Nanobody design against a DUF2147 domain-containing protein from Rhodospirillales

Target sequence: MRILLLLALLAFPAAAQQRGLAIYDGSWVGMRTLQCRVGGRLQRERVTMTIRNGEVTVPGLLGDPELIGTVDARGEVRLPQFNTFGRGEGTIRGDHFEGEHMNRSRNCLMNYDLRREPAPARR

Starting nanobody, numbered sequentially along the chain: QVQLQESGGGLVQAGGSLRLSCAASGSIFSIRSMGWYRQAPGKQRELVAVIGRRLIMYADSVKGRFTISRDNAKNTVYLQMDSLRPEDTAVYYCNANTRVDLEEMYWGQGTQVTVSS

Backbone model:
């Protein structure tokens, strides 16, 4: 009885945490567009957002550090403010991510349109 | 395709207010952000304000004086311009940015705002 209770206690929290953390794991690839103070055209670049165990990593703009944020079990992504970047927010629905990120030092609103790549086939 | 129709420009005394409107039609569900640019004679077109799905950004020169807002039921974006200054004189252009259009933003025809001393 006592040994079974300890095993049951250890199982519950870990299982719930793993499901909420890993469900969005993968490489999310697509376009980041920049709408900045000057210009009549969007600047566009292809980017990869990586999610691993609920941690979100996104490349910075040229010369800027990598951005590290989170995703929750509901697919809500948050990129906290870091140096010259403002806050970023987005939502995952299925294999599609849409997000916004303000870069205050460059006066740009960035938009993300990314899709999760399939896992490579195992051999 | 997105069509943009602007209104609300005019002549106003310094310190006064105007509200610009921009109604969107067509493929409106693809719109990710809408906003306002302005162009004064002899100058480059510059961003004034943009409203995305969650975030709003203002040019430093208008922050605290201008407010962008959206009425989703009317698919319309507004620019409330308060404490107007002569240097705010410009043609104001509405724009829209969509997820499926990788070329250029969609633009309205522009509305003149003139602020006299």
């Amino acid at each position: 009885m006592r040994i079974l209770l300890l095993l049951a206690l250890l199982a519950f929290p870990a299982a719930a945490q793993q499901r909420g953390l890993a469900i969005y794991d993968g490489s999310w690839v697509g376009m980041r567009t920049l709408q900045c103070r000057v210009g009549g055209r969007l600047q566009r670049e292809r980017v990869t957002m990586t999610i691993r165990n609920g941690e979100v990593t996104v490349p910075g703009l040229l010369g800027d550090p990598e951005l590290i944020g989170t995703v929750d079990a509901r697919g809500e992504v948050r990129l906290p403010q870091f140096n010259t970047f403002g806050r970023g927010e987005g939502t995952i629905r299925g294999d599609h991510f849409e997000g916004e990120h303000m870069n205050r030092s460059r006066n740009c609103l960035m938009n993300y349109d990314l899709r999760r790549e399939p896992a490579p086939a195992r051999r | 395709q997105v069509q943009l129709q602007e209104s609300g420009g005019g002549l106003v005394q310094a310190g006064g207010s105007l509200r610009l409107s921009c109604a969107a039609s067509g493929s409106i569900f693809s719109i990710r952000s809408m906003g306002w640019y302005r162009q004064a004679p002899g100058k480059q077109r510059e961003l004034v304000a943009v409203i995305g799905r969650r975030l709003i950004m203002y040019a430093d020169s208008v922050k605290g004086r201008f407010t962008i807002s959206r009425d989703n039921a009317k698919n319309t974006v507004y620019l409330q311009m308060d404490s107007l200054r002569p240097e705010d004189t410009a043609v104001y252009y509405c724009n829209a940015n969509t997820r499926v259009d990788l070329e250029e933003m969609y633009w309205g025809q522009g509305t003149q705002v003139t602020v006299s001393s």

All structures and binding changes described here are computed predictions, not measurements.

1. The first variant swaps S to D at position 33 in CDR1 and E to P at position 104 in CDR3. Predicted binding is weaker. Neither it nor the starting design can be placed reliably on the target, so contacts offer no explanation. The starting design remains the current lead.

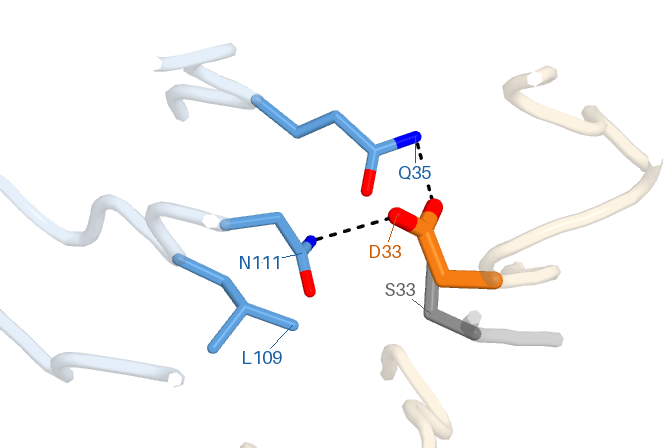
The S to D swap at position 33 is shown with target Q35, L109 and N111, with the old side chain gray, the new one orange and target residues blue, as in all close-ups. Throughout, dashed lines are the polar contacts of just the one model drawn; the text counts only contacts that most of the models share.

2. Swapping R to Q at position 53 in CDR2 is predicted to leave binding about the same. A positive charge is removed, but the binding mode stays uncertain, so this says little about the arginine's role. The swap is not kept.

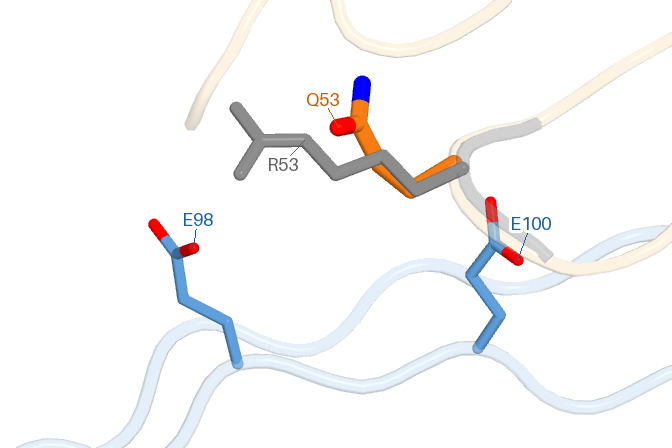
The R to Q swap at position 53 is shown with target E98 and E100.

3. Two swaps come together, M to L at position 57 in CDR2 and N to V at position 97 in CDR3. They are predicted to boost binding greatly. The nanobody now takes a well-defined position, with L57 against target M102, N107, C108 and L109, and V97 against target L42 in a loop. Both branched, nonpolar side chains meet hydrophobic partners, which plausibly anchors the complex, though neither can be credited alone. This variant becomes the current lead.

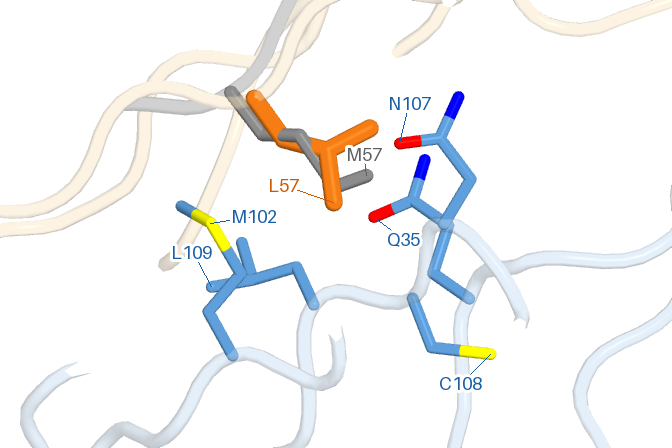
The M to L swap at position 57 is shown with target Q35, M102, N107, C108 and L109.

4. In CDR3, D to L at position 101 is paired with L to V at position 102. The pair is predicted to be tolerated, with little change. Position 101 makes no consistent contact in either form, and position 102 only grazes target R44, so the new side chains probably have little to bury against. Target T33 trades a hydrogen bond with binder R32 for one with binder E103. Neither swap is kept.

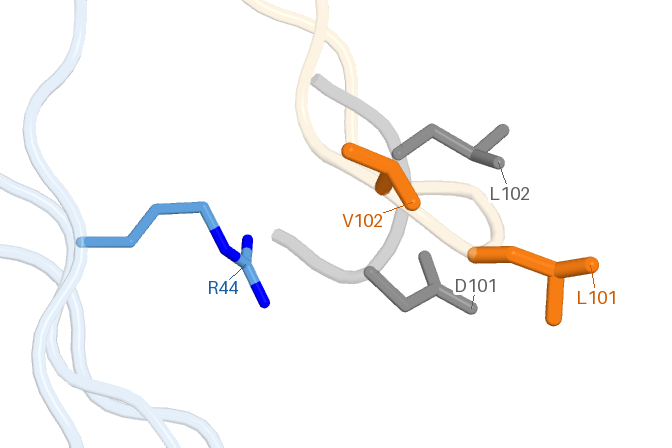
The swaps D to L at position 101 and L to V at position 102 are shown with target R44.

5. With L to Y at position 57, predicted binding is weaker. Tyrosine still meets target M102 and N107, adds a hydrogen bond to the latter and reaches target R104, but it loses leucine's contacts with target C108 and L109. The large ring seems to fit this nonpolar patch less well, and the hydrogen bond does not appear to compensate. L57 stays.

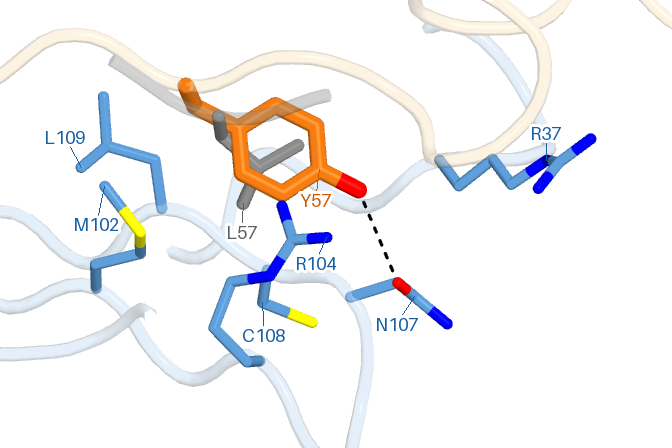
The L to Y swap at position 57 is shown with target R37, M102, R104, N107, C108 and L109.

6. The swap of E to W at position 103 in CDR3 is predicted to be advantageous. Glutamate rests against target R44 alone. Tryptophan lies across the target's strand residues M31, T33, N111 and D113, while its backbone hydrogen-bonds to R44. The broad ring likely helps by covering surface that glutamate leaves open. Binder R32 also gives up contacts with target T33 and N111 and forms a salt bridge with target E98. The gain comes despite binder K63 and R99 now lying near like charges, target R104 and R115 respectively. W103 joins the current lead.

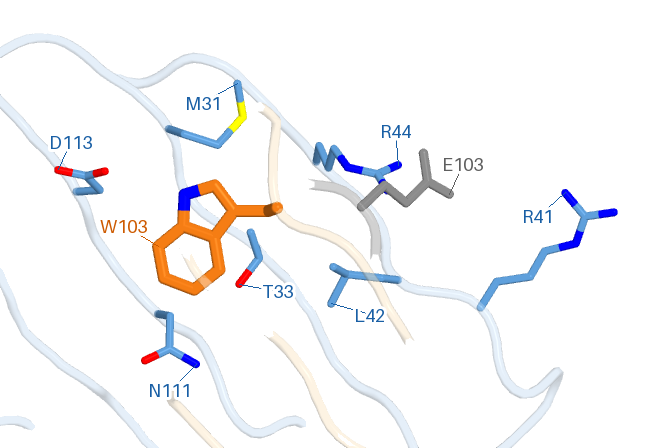
The E to W swap at position 103 is shown with target M31, T33, R41, L42, R44, N111 and D113.

7. After a swap of S to N at position 33, predicted binding is stronger. Serine hydrogen-bonds to target Q35, whereas asparagine bonds to both Q35 and N111. Its longer amide side chain can donate and accept hydrogen bonds, which probably suits it to bridging these polar strand residues. Binder W103 also gains a hydrogen bond to target D113, while binder V50 loses contact with Q35. N33 is carried forward in the current lead.

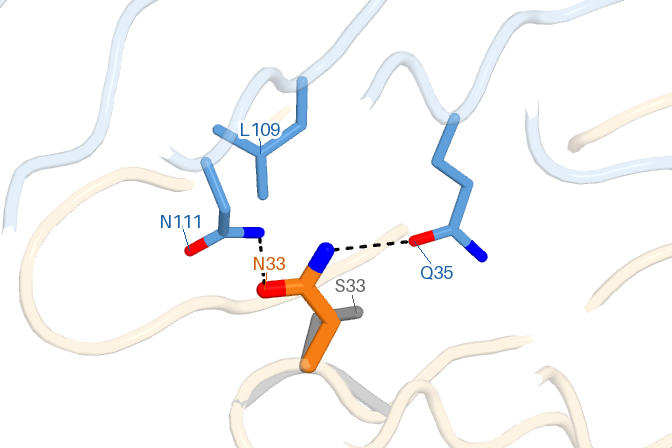
The S to N swap at position 33 is shown with target Q35, L109 and N111.

8. Swapping G to Y at position 52 in CDR2 is predicted to be severely damaging. Glycine sits at the edge of contact with target E100 and L109, and with tyrosine the complex has no dependable arrangement. There may be no room for a ring, or the loop may need glycine's backbone freedom. G52 stays.

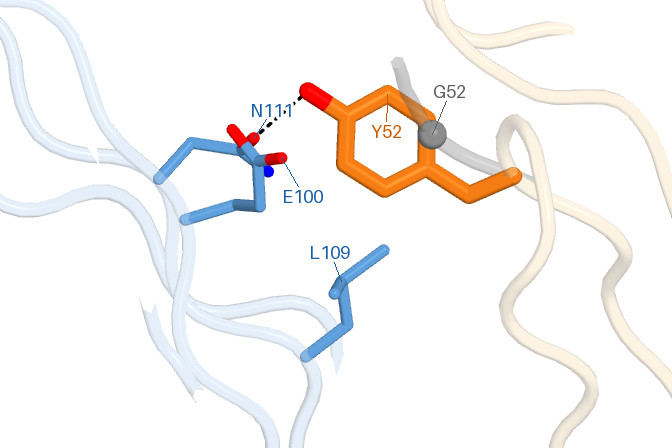
The G to Y swap at position 52 is shown with target E100, L109 and N111.

9. This variant combines L to M at position 55 in CDR2 with R to Y at position 99 in CDR3. It is predicted to diminish binding. Methionine preserves leucine's backbone hydrogen bond to target E100 and its packing on E100, H101, M102 and L109, and extends to target G88 and E89. Tyrosine still touches target D113 but forfeits arginine's salt bridges to target E98 and D113 and its hydrogen bond to target H96. Binder W103 loses its bond to D113 too. Removing a positive charge from this acidic patch is the likelier cause, despite new salt bridges from binder R32 and R54, but the swaps are not tested separately. Both are dropped.

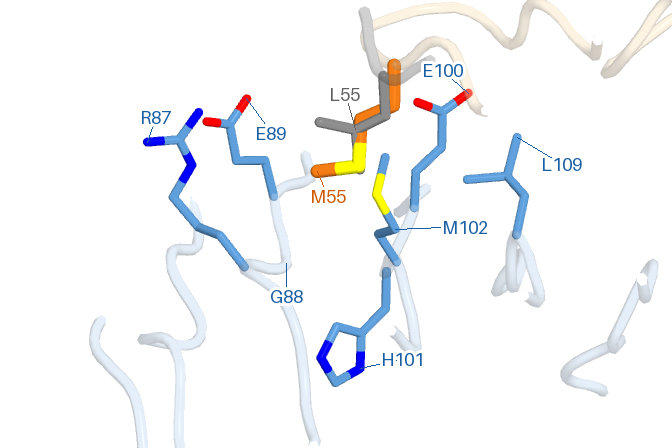
The L to M swap at position 55 is shown with target R87, G88, E89, E100, H101, M102 and L109.

10. The swap of R to N at position 32 in CDR1 is predicted to be damaging. A salt bridge with target E98 gives way to a hydrogen bond with target N111, and binder W103 loses contact with target M31. A short, neutral amide seems a poor substitute for a long, positive side chain near this glutamate. R32 is retained.

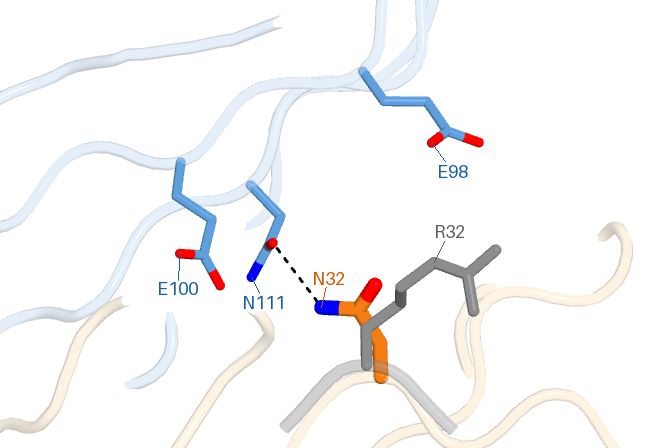
The R to N swap at position 32 is shown with target E98, E100 and N111.

11. When L to Q at position 57 accompanies N to P at position 95, at the base of CDR3, predicted binding is weaker. Glutamine keeps target M102 and N107 and hydrogen-bonds to the backbone of target N103, but loses target C108. Proline cannot make asparagine's hydrogen bond to target Q35, and the bond from binder Y37 to Q35 disappears as well. Poorer nonpolar packing, the disrupted polar network or both could be responsible. The current lead is unchanged.

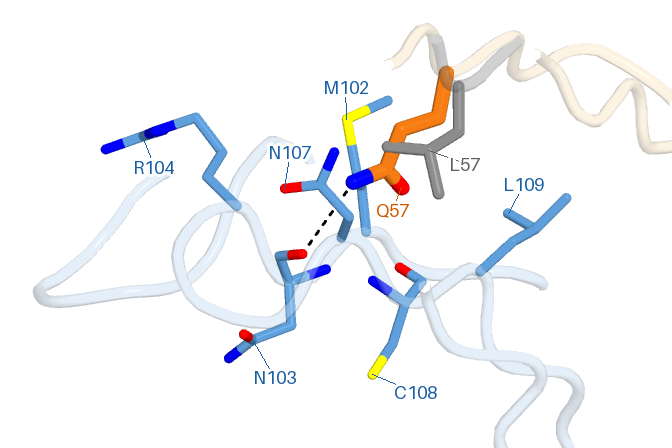
The L to Q swap at position 57 is shown with target M102, N103, R104, N107, C108 and L109.

12. The swaps L to M at position 57 and V to I at position 97 are together predicted to diminish binding. Methionine meets the same target residues as leucine, M102, N107 and C108, while isoleucine keeps target L42 and adds target Q35. The contacts do not explain the decline, though methionine's flexibility or isoleucine's extra bulk might matter. L57 and V97 stay.

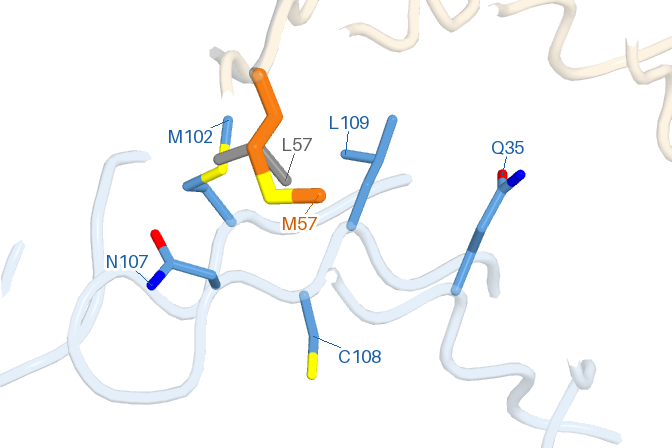
The L to M swap at position 57 is shown with target Q35, M102, N107, C108 and L109.

13. In CDR2, I to A at position 51 and I to V at position 56 are predicted to be tolerated, with no clear change. Before and after, these positions only brush target L109 and M102 respectively, so trimming them probably removes little from the interface. Binder R54 gains polar contacts with target E76 and T91, while binder W103 loses its hydrogen bond to target D113. The swaps are not adopted.

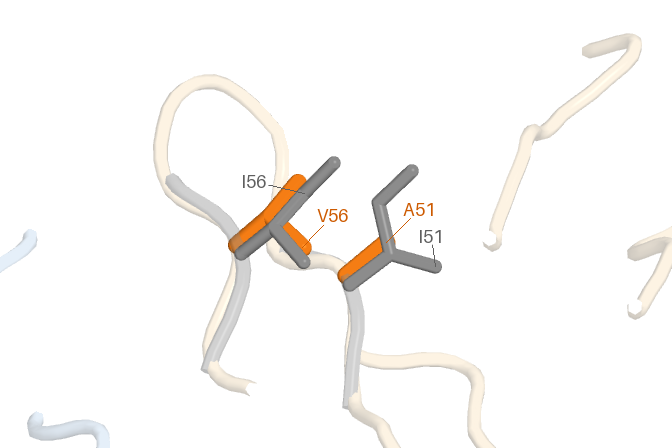
The swaps I to A at position 51 and I to V at position 56 are shown, with no target residue near enough to draw.

14. With L to Y at position 55, predicted binding is essentially unchanged. Tyrosine keeps the backbone hydrogen bond to target E100 and all of leucine's packing partners, and also reaches target R87. Binder D60 gains a salt bridge with target R37 as binder L47 loses its backbone bond to that residue. The site evidently has room for a ring but offers no net reward for it. L55 stays.

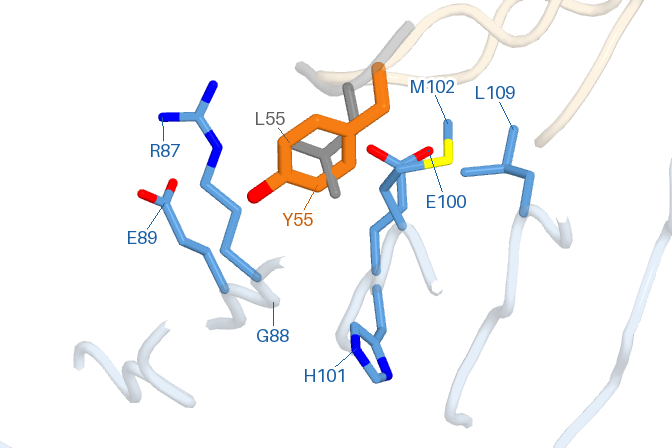
The L to Y swap at position 55 is shown with target R87, G88, E89, E100, H101, M102 and L109.

15. The next variant has N to F at position 33 and R to F at position 53. Predicted binding is far weaker. In the current lead, N33 hydrogen-bonds to target Q35 and N111, and R53 forms a salt bridge with target E98 and a backbone hydrogen bond to target E100. The variant has no reliable binding mode. Phenylalanine can supply neither side chain's polar interactions and may crowd the surface, but the loss cannot be assigned to one position. Neither swap is kept.

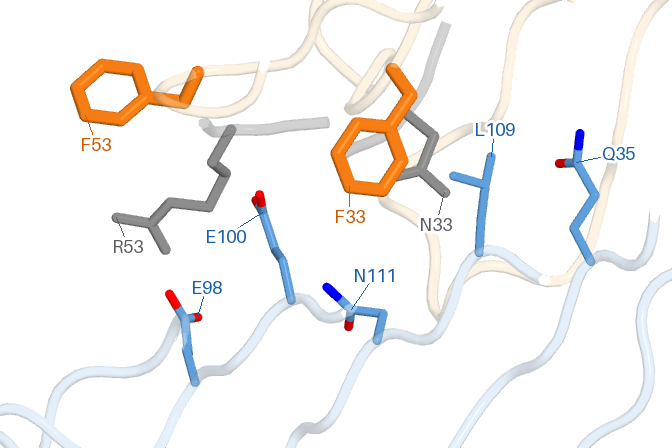
The swaps N to F at position 33 and R to F at position 53 are shown with target Q35, E98, E100, L109 and N111.

16. Swapping E to D at position 104 is predicted to be neutral. Glutamate skims target L42 and R44, and the shorter aspartate skims only L42. A change that preserves charge at the rim of the interface probably disturbs little. E104 stays.

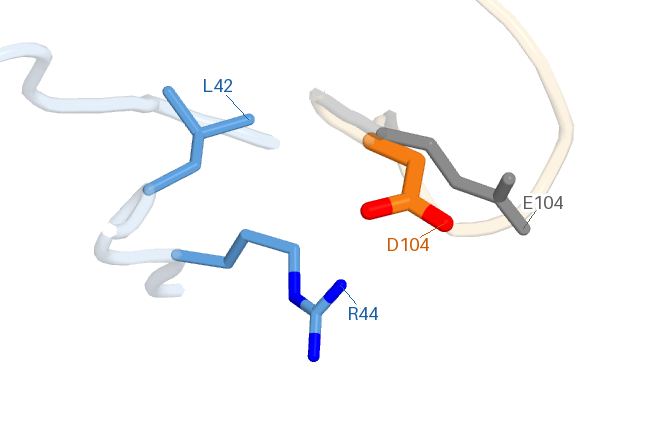
The E to D swap at position 104 is shown with target L42 and R44.

17. The swap of L to H at position 55 is predicted to be tolerated, without a clear gain. Histidine no longer packs against target E100 and H101, but keeps target M102 and L109 and the backbone hydrogen bond to E100. Binder R99 loses its salt bridge with target E98 while keeping the one with D113. As with tyrosine, the backbone bond and the contacts with M102 and L109 may matter more than the side chain's identity. The swap is not kept.

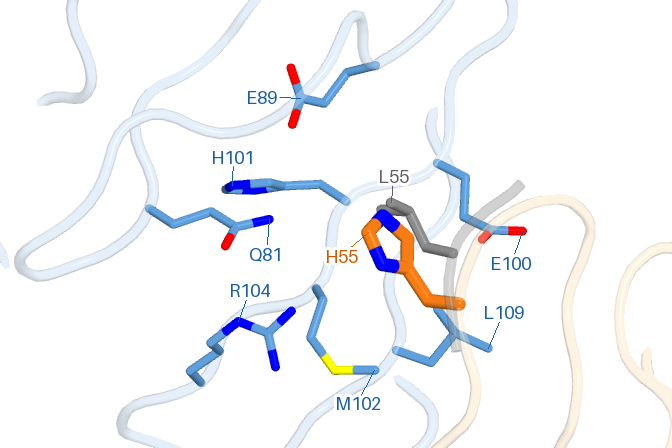
The L to H swap at position 55 is shown with target Q81, E89, E100, H101, M102, R104 and L109.

The best design overall is variant 7, which carries S to N at position 33, M to L at position 57, N to V at position 97 and E to W at position 103. Its predicted binding is far stronger than that of the starting design, and its interface is modelled with confidence.

Final sequence: QVQLQESGGGLVQAGGSLRLSCAASGSIFSIRNMGWYRQAPGKQRELVAVIGRRLILYADSVKGRFTISRDNAKNTVYLQMDSLRPEDTAVYYCNAVTRVDLWEMYWGQGTQVTVSS

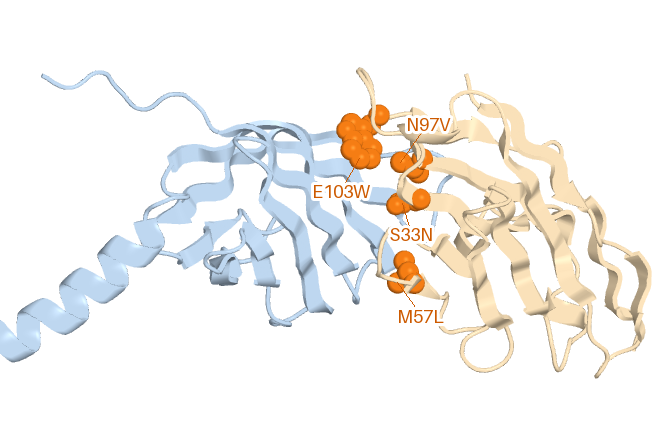
The whole final complex is shown with the target pale blue, the binder pale orange and the side chains that differ from the start as orange spheres.

Against this target, the predictions favor well-fitted hydrophobic side chains surrounded by matched polar ones. The nonpolar anchors are leucine at binder position 57 on target M102, N107 and C108, valine at 97 on target L42, and tryptophan at 103 across target M31, T33, N111 and D113. Asparagine at 33 bridges target Q35 and N111, with binder Y37 and N95 also bonding to Q35. Arginine is favored at 32, facing target E98, and probably at 53 and 99, which pair with E98 and, for 99, D113. The binder's backbone from 53 to 55 hydrogen-bonds to target E100, and position 55 accepts leucine, tyrosine or histidine. Modest changes at 51, 56, 101, 102 and 104 make little difference.

The predictions argue against a bulky residue in place of G52, tyrosine at 57, removing the positive charge at 32, and phenylalanines at 33 and 53 together. Other departures from L57, and the loss of N95, V97 or R99, also fare worse, though only in paired swaps. Extra contacts alone do not ensure stronger predicted binding: the favored side chains match their patch of the target in shape and chemistry.